Researcher: A loop lysine, held between two binder aspartates, marks this site on a DUF4280 domain-containing protein from Bacillales.

The target sequence is: MAQVVENLETESTEQEQFSYVVHGAIISCEHGSHLNYLNLPQDHGVYIKGKAVMNVGDRNPENIPTFGVCLQLKKPCTPVCSIDWLEGMENVNVEGKQALLNRCHTQCSAGGGKIDIVHDGQEELEIPIQGF

The starting minibinder, of 73 residues, is: QLYLRDVPYDGRRVTVEMHRPHLPDVSFVLESVREEPDGRVYDLRMVEDDDIVPFSDADAANHRVISIDPNAR

Predicted starting complex, target first:
Amino acid sequence: MAQVVENLETESTEQEQFSYVVHGAIISCEHGSHLNYLNLPQDHGVYIKGKAVMNVGDRNPENIPTFGVCLQLKKPCTPVCSIDWLEGMENVNVEGKQALLNRCHTQCSAGGGKIDIVHDGQEELEIPIQGF
Amino acid sequence: QLYLRDVPYDGRRVTVEMHRPHLPDVSFVLESVREEPDGRVYDLRMVEDDDIVPFSDADAANHRVISIDPNAR
Repeated sequence: MAQVVENLETESTEQEQFSYVVHGAIISCEHGSHLNYLNLPQDHGVYIKGKAVMNVGDRNPENIPTFGVCLQLKKPCTPVCSIDWLEGMENVNVEGKQALLNRCHTQCSAGGGKIDIVHDGQEELEIPIQGF
Repeated sequence: QLYLRDVPYDGRRVTVEMHRPHLPDVSFVLESVREEPDGRVYDLRMVEDDDIVPFSDADAANHRVISIDPNAR
């Protein structure tokens, strides 16, 4: 089930909606001064419309760049995430770990900020990241 | 659109509202702009807790401000 997930971009119901997260998604930290992109320099071999699908293990420094300045610690942000993303897709694995969904979150252990996924990356945005 | 780096600074304090997408805007007072060997630093005092947060020149280029009030305390 790690091949192509293009027809499951979202599940639209009154109960819950979520979508698969790909390289180029947009993430936030609650203590960060700005947003950034979620990176996947080595893909897992699964794609949605040509964009590499991420998994819940993608929480290392190569995946999660700075959020600018940490407003909790009052110094430059250097994210440190010790846990995998939580609430990945049940029964869908990408290279041995659950597929990453826009509902997923993790936490920076340095400043304690919750890290969320703001945009799943599946559609190109016309708006500059700073003016989000 | 206006970024922190573009805020005019003549040595007098100014209050700026910094935009954060998907998070609450934050009020700062621009206390000083320092020239350091590795670049300019903007010292912003958070209105909420009165603590100074230094922003590098690169950070200042990436942080949108939505209002400027030159009558800061």

Modeller: All structures and binding effects here are computed, not measured. Each variant is compared with the template, meaning the best design so far.

Researcher: Is R20Q bad news for binding?

Modeller: Yes, very bad news in the prediction. The binder's loop residue Arg20 hydrogen-bonds to the backbone of target Glu30 and Gly32 and rests against Ser33 and Leu71. Glutamine, shorter and uncharged, gives no reliable pose, perhaps because it cannot reproduce those bonds.

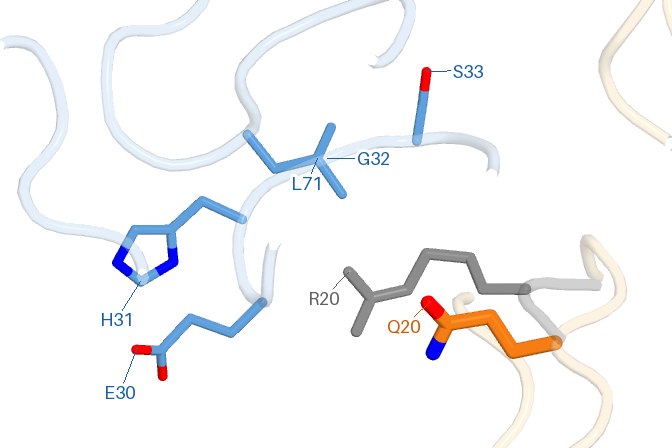
R20Q overlaid on the template's pose, with the old side chain gray, the new one orange and target Glu30 to Ser33 and Leu71 blue. In every panel, a dashed line is a polar contact in that particular model; the description keeps to bonds found in a majority of the models.

Researcher: What does V53D do to the strength of the complex?

Modeller: It is predicted to weaken it greatly. Val53, on the binder's fourth strand, lies against target Lys74. Aspartate might seem a natural partner for lysine, but no convincing complex emerges. The lysine's hydrocarbon stem probably needs a nonpolar neighbour.

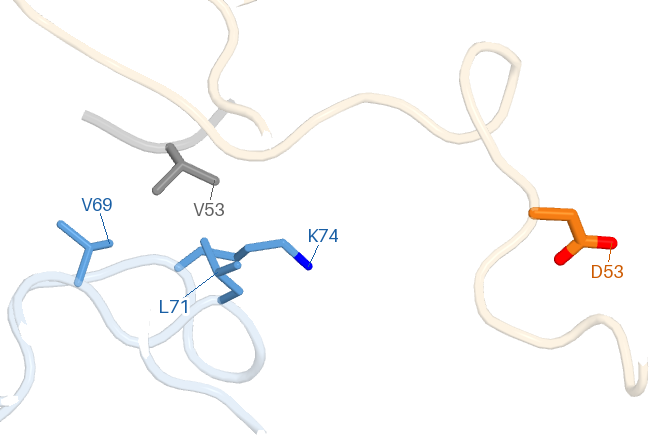
V53D overlaid on the template's pose, near target Val69, Leu71 and Lys74.

Researcher: Does H63V sacrifice binding strength?

Modeller: No, predicted strength improves, and this becomes the template. The binder's loop residue His63 hydrogen-bonds to target Ser33 and contacts His34, whereas valine only grazes His34. Binder Arg20 loses its bond to target Gly32, but binder Asp59 gains a backbone hydrogen bond to His34. A smaller side chain may let its neighbours settle better.

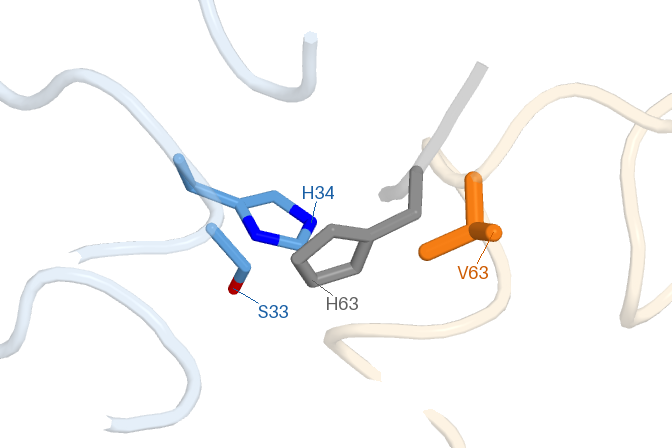
H63V beside target Ser33 and His34.

Researcher: How does M46P compare with the template in affinity?

Modeller: Its predicted affinity falls short. Met46, on the binder's third strand, leans on target Lys74, while proline makes no lasting target contact. Proline also lacks a backbone amide hydrogen, which may disturb the strand.

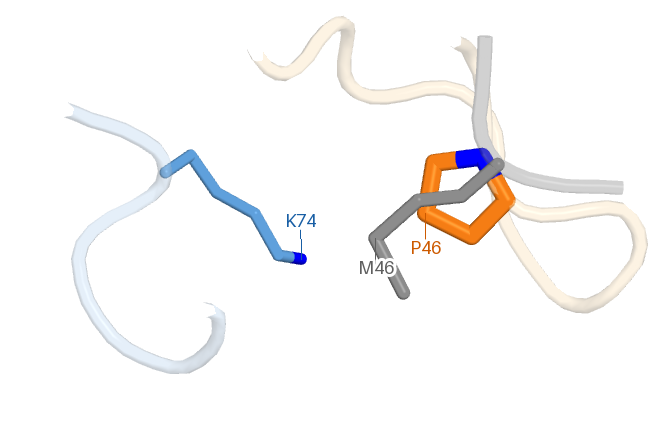
M46P beside target Lys74.

Researcher: Does D59F give the target a stronger partner?

Modeller: No, an equivalent one in the model, so the template stays. In the binder's helix, phenylalanine keeps Asp59's backbone bond to target His34 and its contact with Gly68, and adds Val69 and Phe132. Binder Arg20 and Pro21 lose touch with Phe132, possibly offsetting the gain.

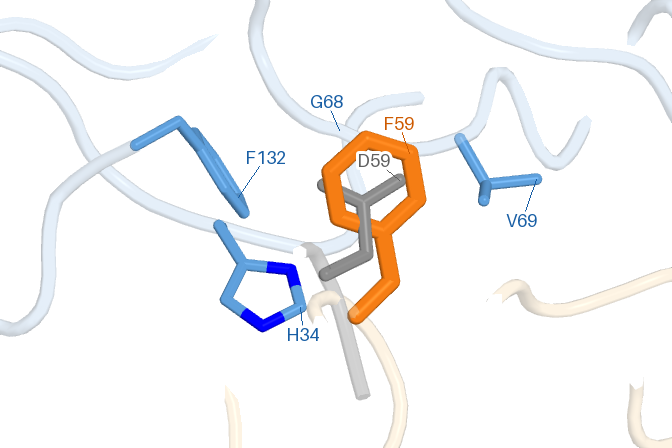
D59F among target His34, Gly68, Val69 and Phe132.

Researcher: Where does D51P belong: stronger binder, weaker binder or no change?

Modeller: A much weaker binder, by prediction. Asp51, on the binder's fourth strand, forms a salt bridge with target Lys74. Proline still touches the lysine but has no charge to offer. The pose shifts, and binder Asp49 loses its own bridge to Lys74.

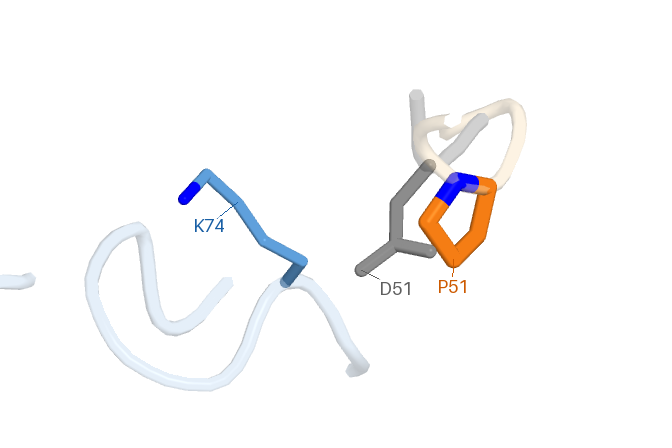
D51P beside target Lys74, with the old binder overlaid on the new pose.

Researcher: Is L23K bad news for binding?

Modeller: No, the prediction is neither good nor bad, and the swap is not kept. The binder's loop residue Leu23 rests on target Glu30. Lysine does the same, forming no salt bridge despite the opposite charges.

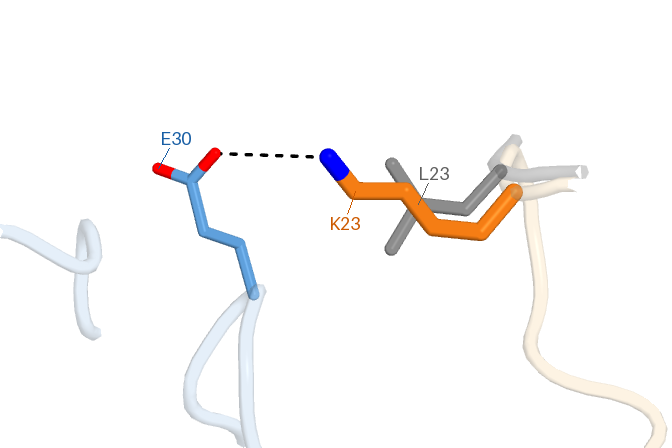
L23K beside target Glu30.

Researcher: What does V53K do to the complex?

Modeller: It is expected to weaken it severely. In this template, binder Val53 touches target Val69 and Lys74, and with lysine there is no dependable pose. Charge repulsion may contribute, but since aspartate also fares badly, losing a compact nonpolar group is the likelier shared cause.

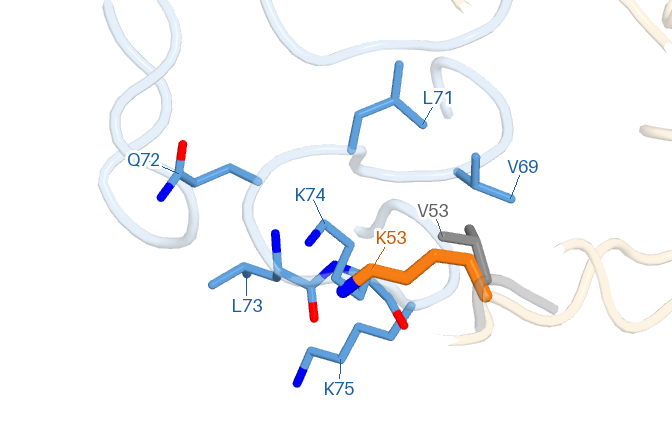
V53K overlaid on the template's pose, near target Val69 and Leu71 to Lys75.

Researcher: Does V53Y sacrifice strength?

Modeller: Yes, a great deal of predicted strength. Tyrosine contacts target Leu71 and Lys74 in place of Val69 and Lys74, while binder Met46 and Asp49 both lose their hold on the lysine. The ring seems too bulky for this cluster.

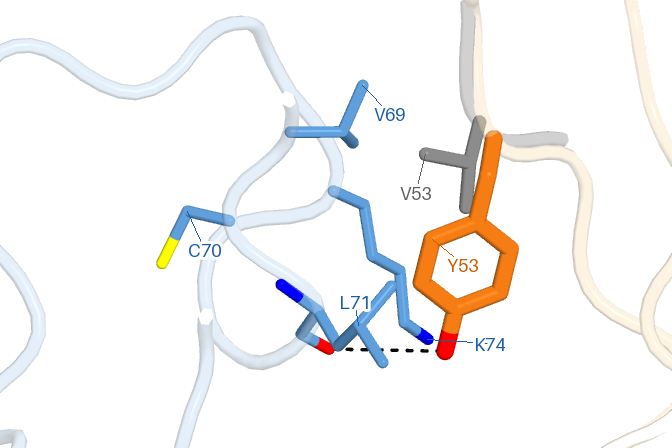
V53Y among target Val69, Cys70, Leu71 and Lys74.

Researcher: How does D49V compare with the template?

Modeller: It falls far short in computed affinity. The binder's loop residue Asp49 forms a salt bridge with target Lys74. Valine cannot, and the binder's placement becomes uncertain, suggesting that this charge pair helps anchor it.

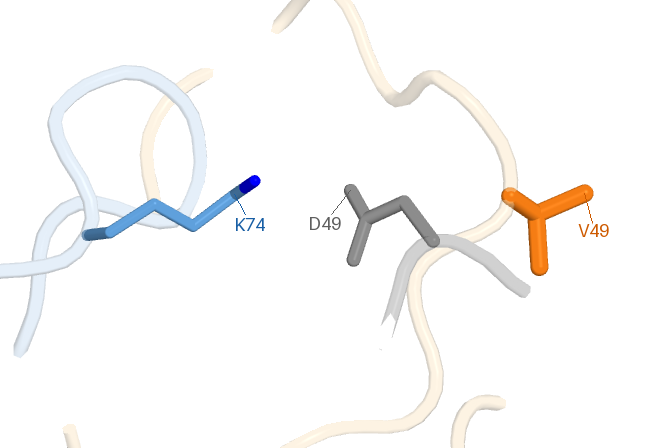
D49V overlaid on the template's pose, near target Lys74.

Researcher: Does R20Y make a stronger partner?

Modeller: No, a far weaker one is predicted, with no trustworthy pose. Binder Arg20 here bonds to the backbone of target Glu30 and touches Phe132. Like glutamine, tyrosine lacks the charged guanidinium tip that probably suits this stretch of backbone.

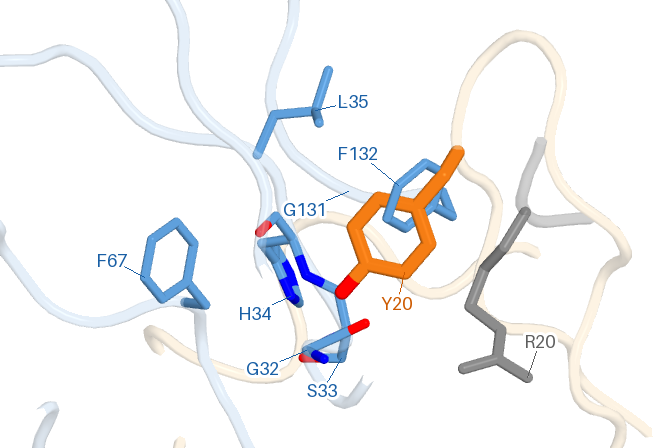
R20Y overlaid on the template's pose, near target Gly32 to Leu35, Phe67, Gly131 and Phe132.

Researcher: Is R64M stronger, weaker or unchanged?

Modeller: Far stronger in the prediction, so it joins H63V in the template. The binder's loop residue Arg64 hydrogen-bonds to the backbone of target Phe132, whereas methionine lies against Gln130. Binder Arg20 regains its bond to target Gly32, and binder Pro21 and His22 meet target Leu35 and Val118, respectively. A flexible, uncharged side chain may allow this better seating.

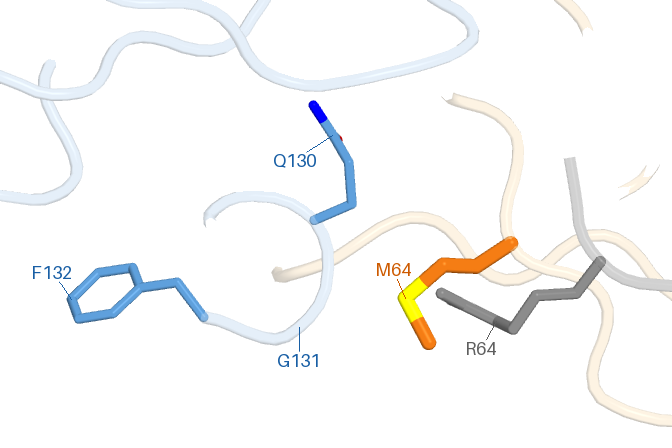
R64M beside target Gln130, Gly131 and Phe132.

Researcher: Is F55L bad news for binding?

Modeller: Yes, the predicted loss is large. Phe55, on the binder's fourth strand, sits against target Val69, which leucine only brushes. The pose shifts, and binder Asp59 leaves target Gly68 and Val69. The broad ring may brace this part of the interface.

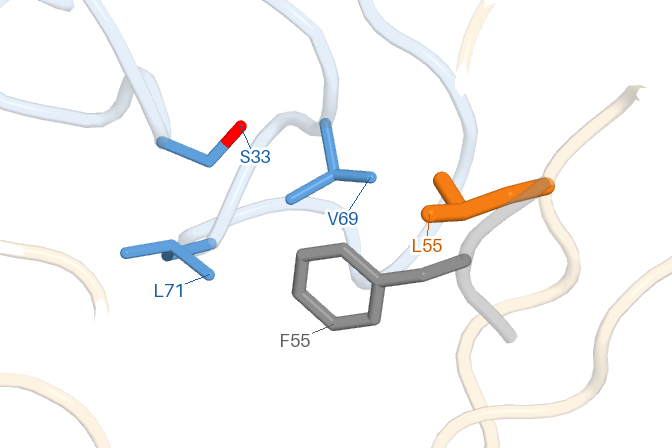
F55L near target Ser33, Val69 and Leu71.

Researcher: What does F28K do to the strength of the complex?

Modeller: It weakens the modelled complex sharply. Phe28, on the binder's second strand, only skims target Leu71, yet lysine leaves no reliable pose. So light a contact does not explain the loss; the ring may support the binder's own fold.

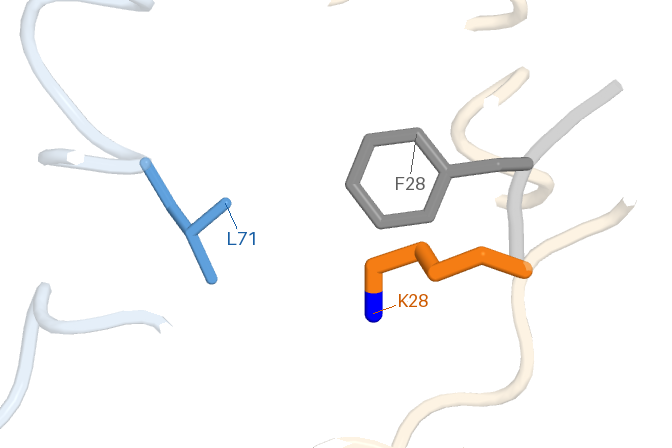
F28K near target Leu71.

Researcher: Does M46R sacrifice strength?

Modeller: Yes, predicted strength drops steeply. Arginine trades methionine's contact with target Lys74 for a hydrogen bond to the backbone of Leu71, and binder Asp49 loses its salt bridge. Together with M46P, this suggests that methionine helps hold the lysine in place.

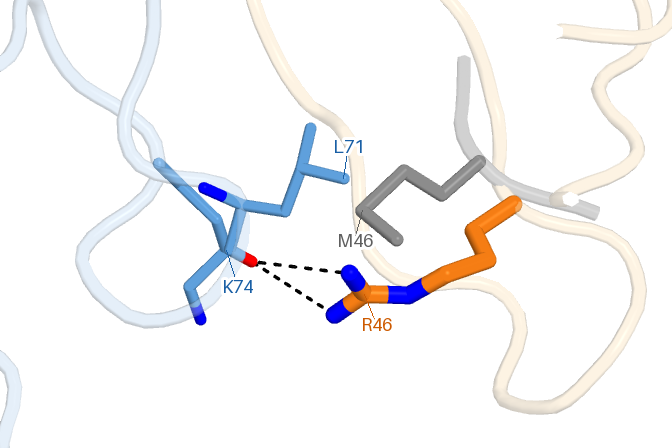
M46R beside target Leu71 and Lys74.

Researcher: How does P54S compare with the template?

Modeller: It matches it closely in predicted affinity and is not carried forward. Pro54, on the binder's fourth strand, grazes target Val69 and Lys74, while serine grazes Pro76. The pose moves, costing binder Arg20 its bonds to the target backbone, but new hydrogen bonds from binder Gln1 and His19 to target Gln130 may compensate.

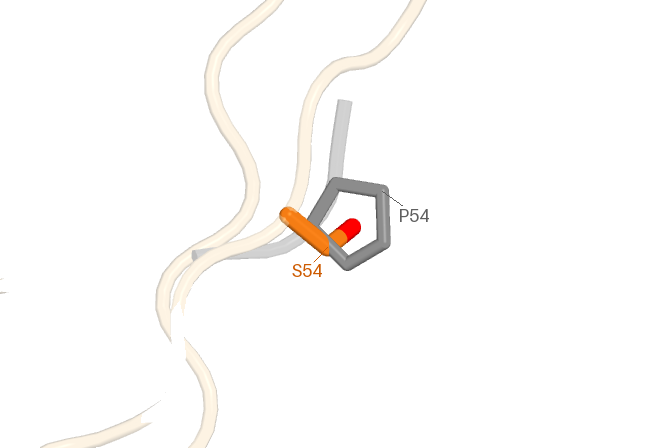
P54S with the old binder overlaid on the new pose and no target residue near enough to draw.

Researcher: Does D49E give the target a stronger partner?

Modeller: No, a much weaker one in the model. Glutamate keeps aspartate's salt bridge to target Lys74, so the contacts offer no clear explanation. Its extra carbon may make the geometry less favorable.

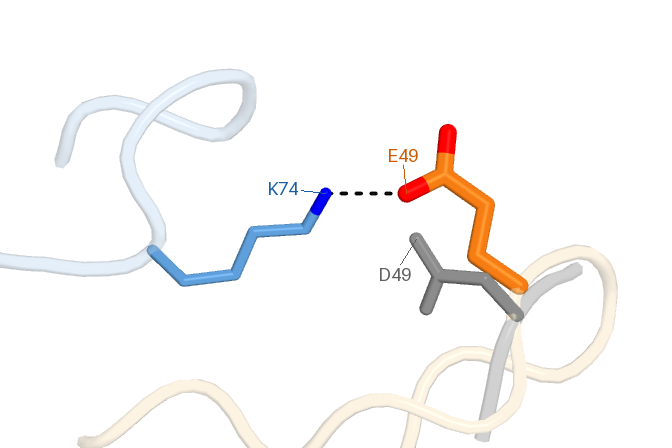
D49E beside target Lys74.

Researcher: Where does V63F belong: stronger, weaker or no change?

Modeller: Much weaker, as computed. Binder Val63 lightly touches target Ser33, and phenylalanine touches His34 just as lightly. Binder Arg20 loses target Leu71, and binder Asp59 loses target Gly68 and Val69, though it regains its bond to His34. As histidine also trails valine, a ring here may interfere with seating.

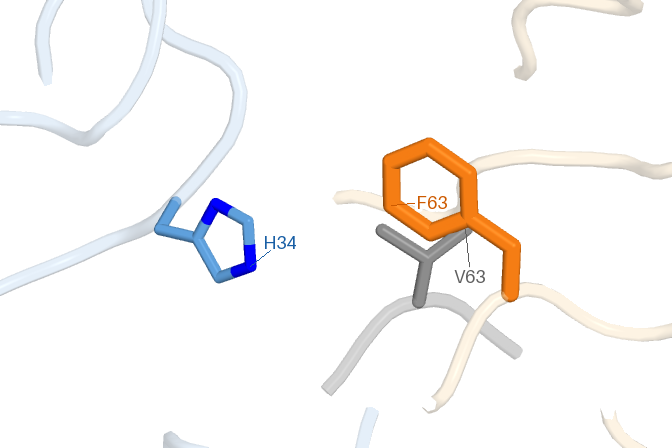
V63F beside target His34, with the old binder overlaid on the new pose.

Researcher: Which design comes out best overall?

Modeller: H63V+R64M, which is predicted to bind far better than the start and has a confidently modelled interface.

Its sequence is: QLYLRDVPYDGRRVTVEMHRPHLPDVSFVLESVREEPDGRVYDLRMVEDDDIVPFSDADAANVMVISIDPNAR

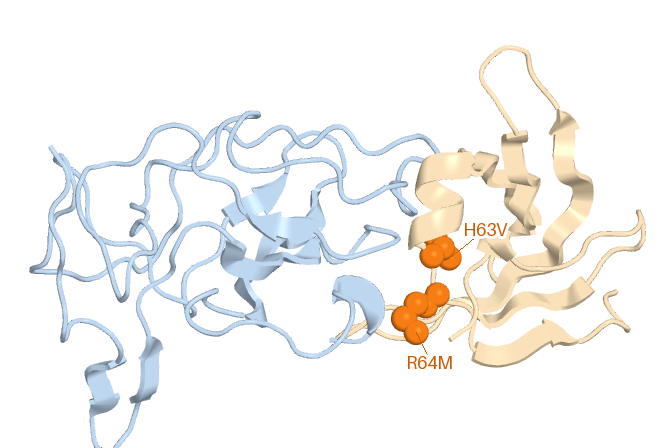
The whole final complex, with the target pale blue, the binder pale orange and the H63V+R64M side chains as orange spheres.

Researcher: What does this target want from a binder?

Modeller: The predictions favor surrounding target Lys74, with binder Asp49 and Asp51 pairing with its charge and Met46 and Val53 supplying nonpolar contact. They also favor binder Arg20 for the target backbone at Glu30 and Gly32, binder Phe55 against target Val69, and keeping binder Phe28. A small nonpolar valine suits binder position 63, and methionine suits 64, beside target Gln130. Binder positions 23, 54 and 59 each tolerate the one swap tried.

The predictions argue against charge or bulk at binder position 53, rings at 63, proline at 46 or 51, and arginine at 46 or 64. Even conservative swaps such as D49E and F55L carry a large predicted cost, so a side chain needs to fit in shape as well as in chemistry.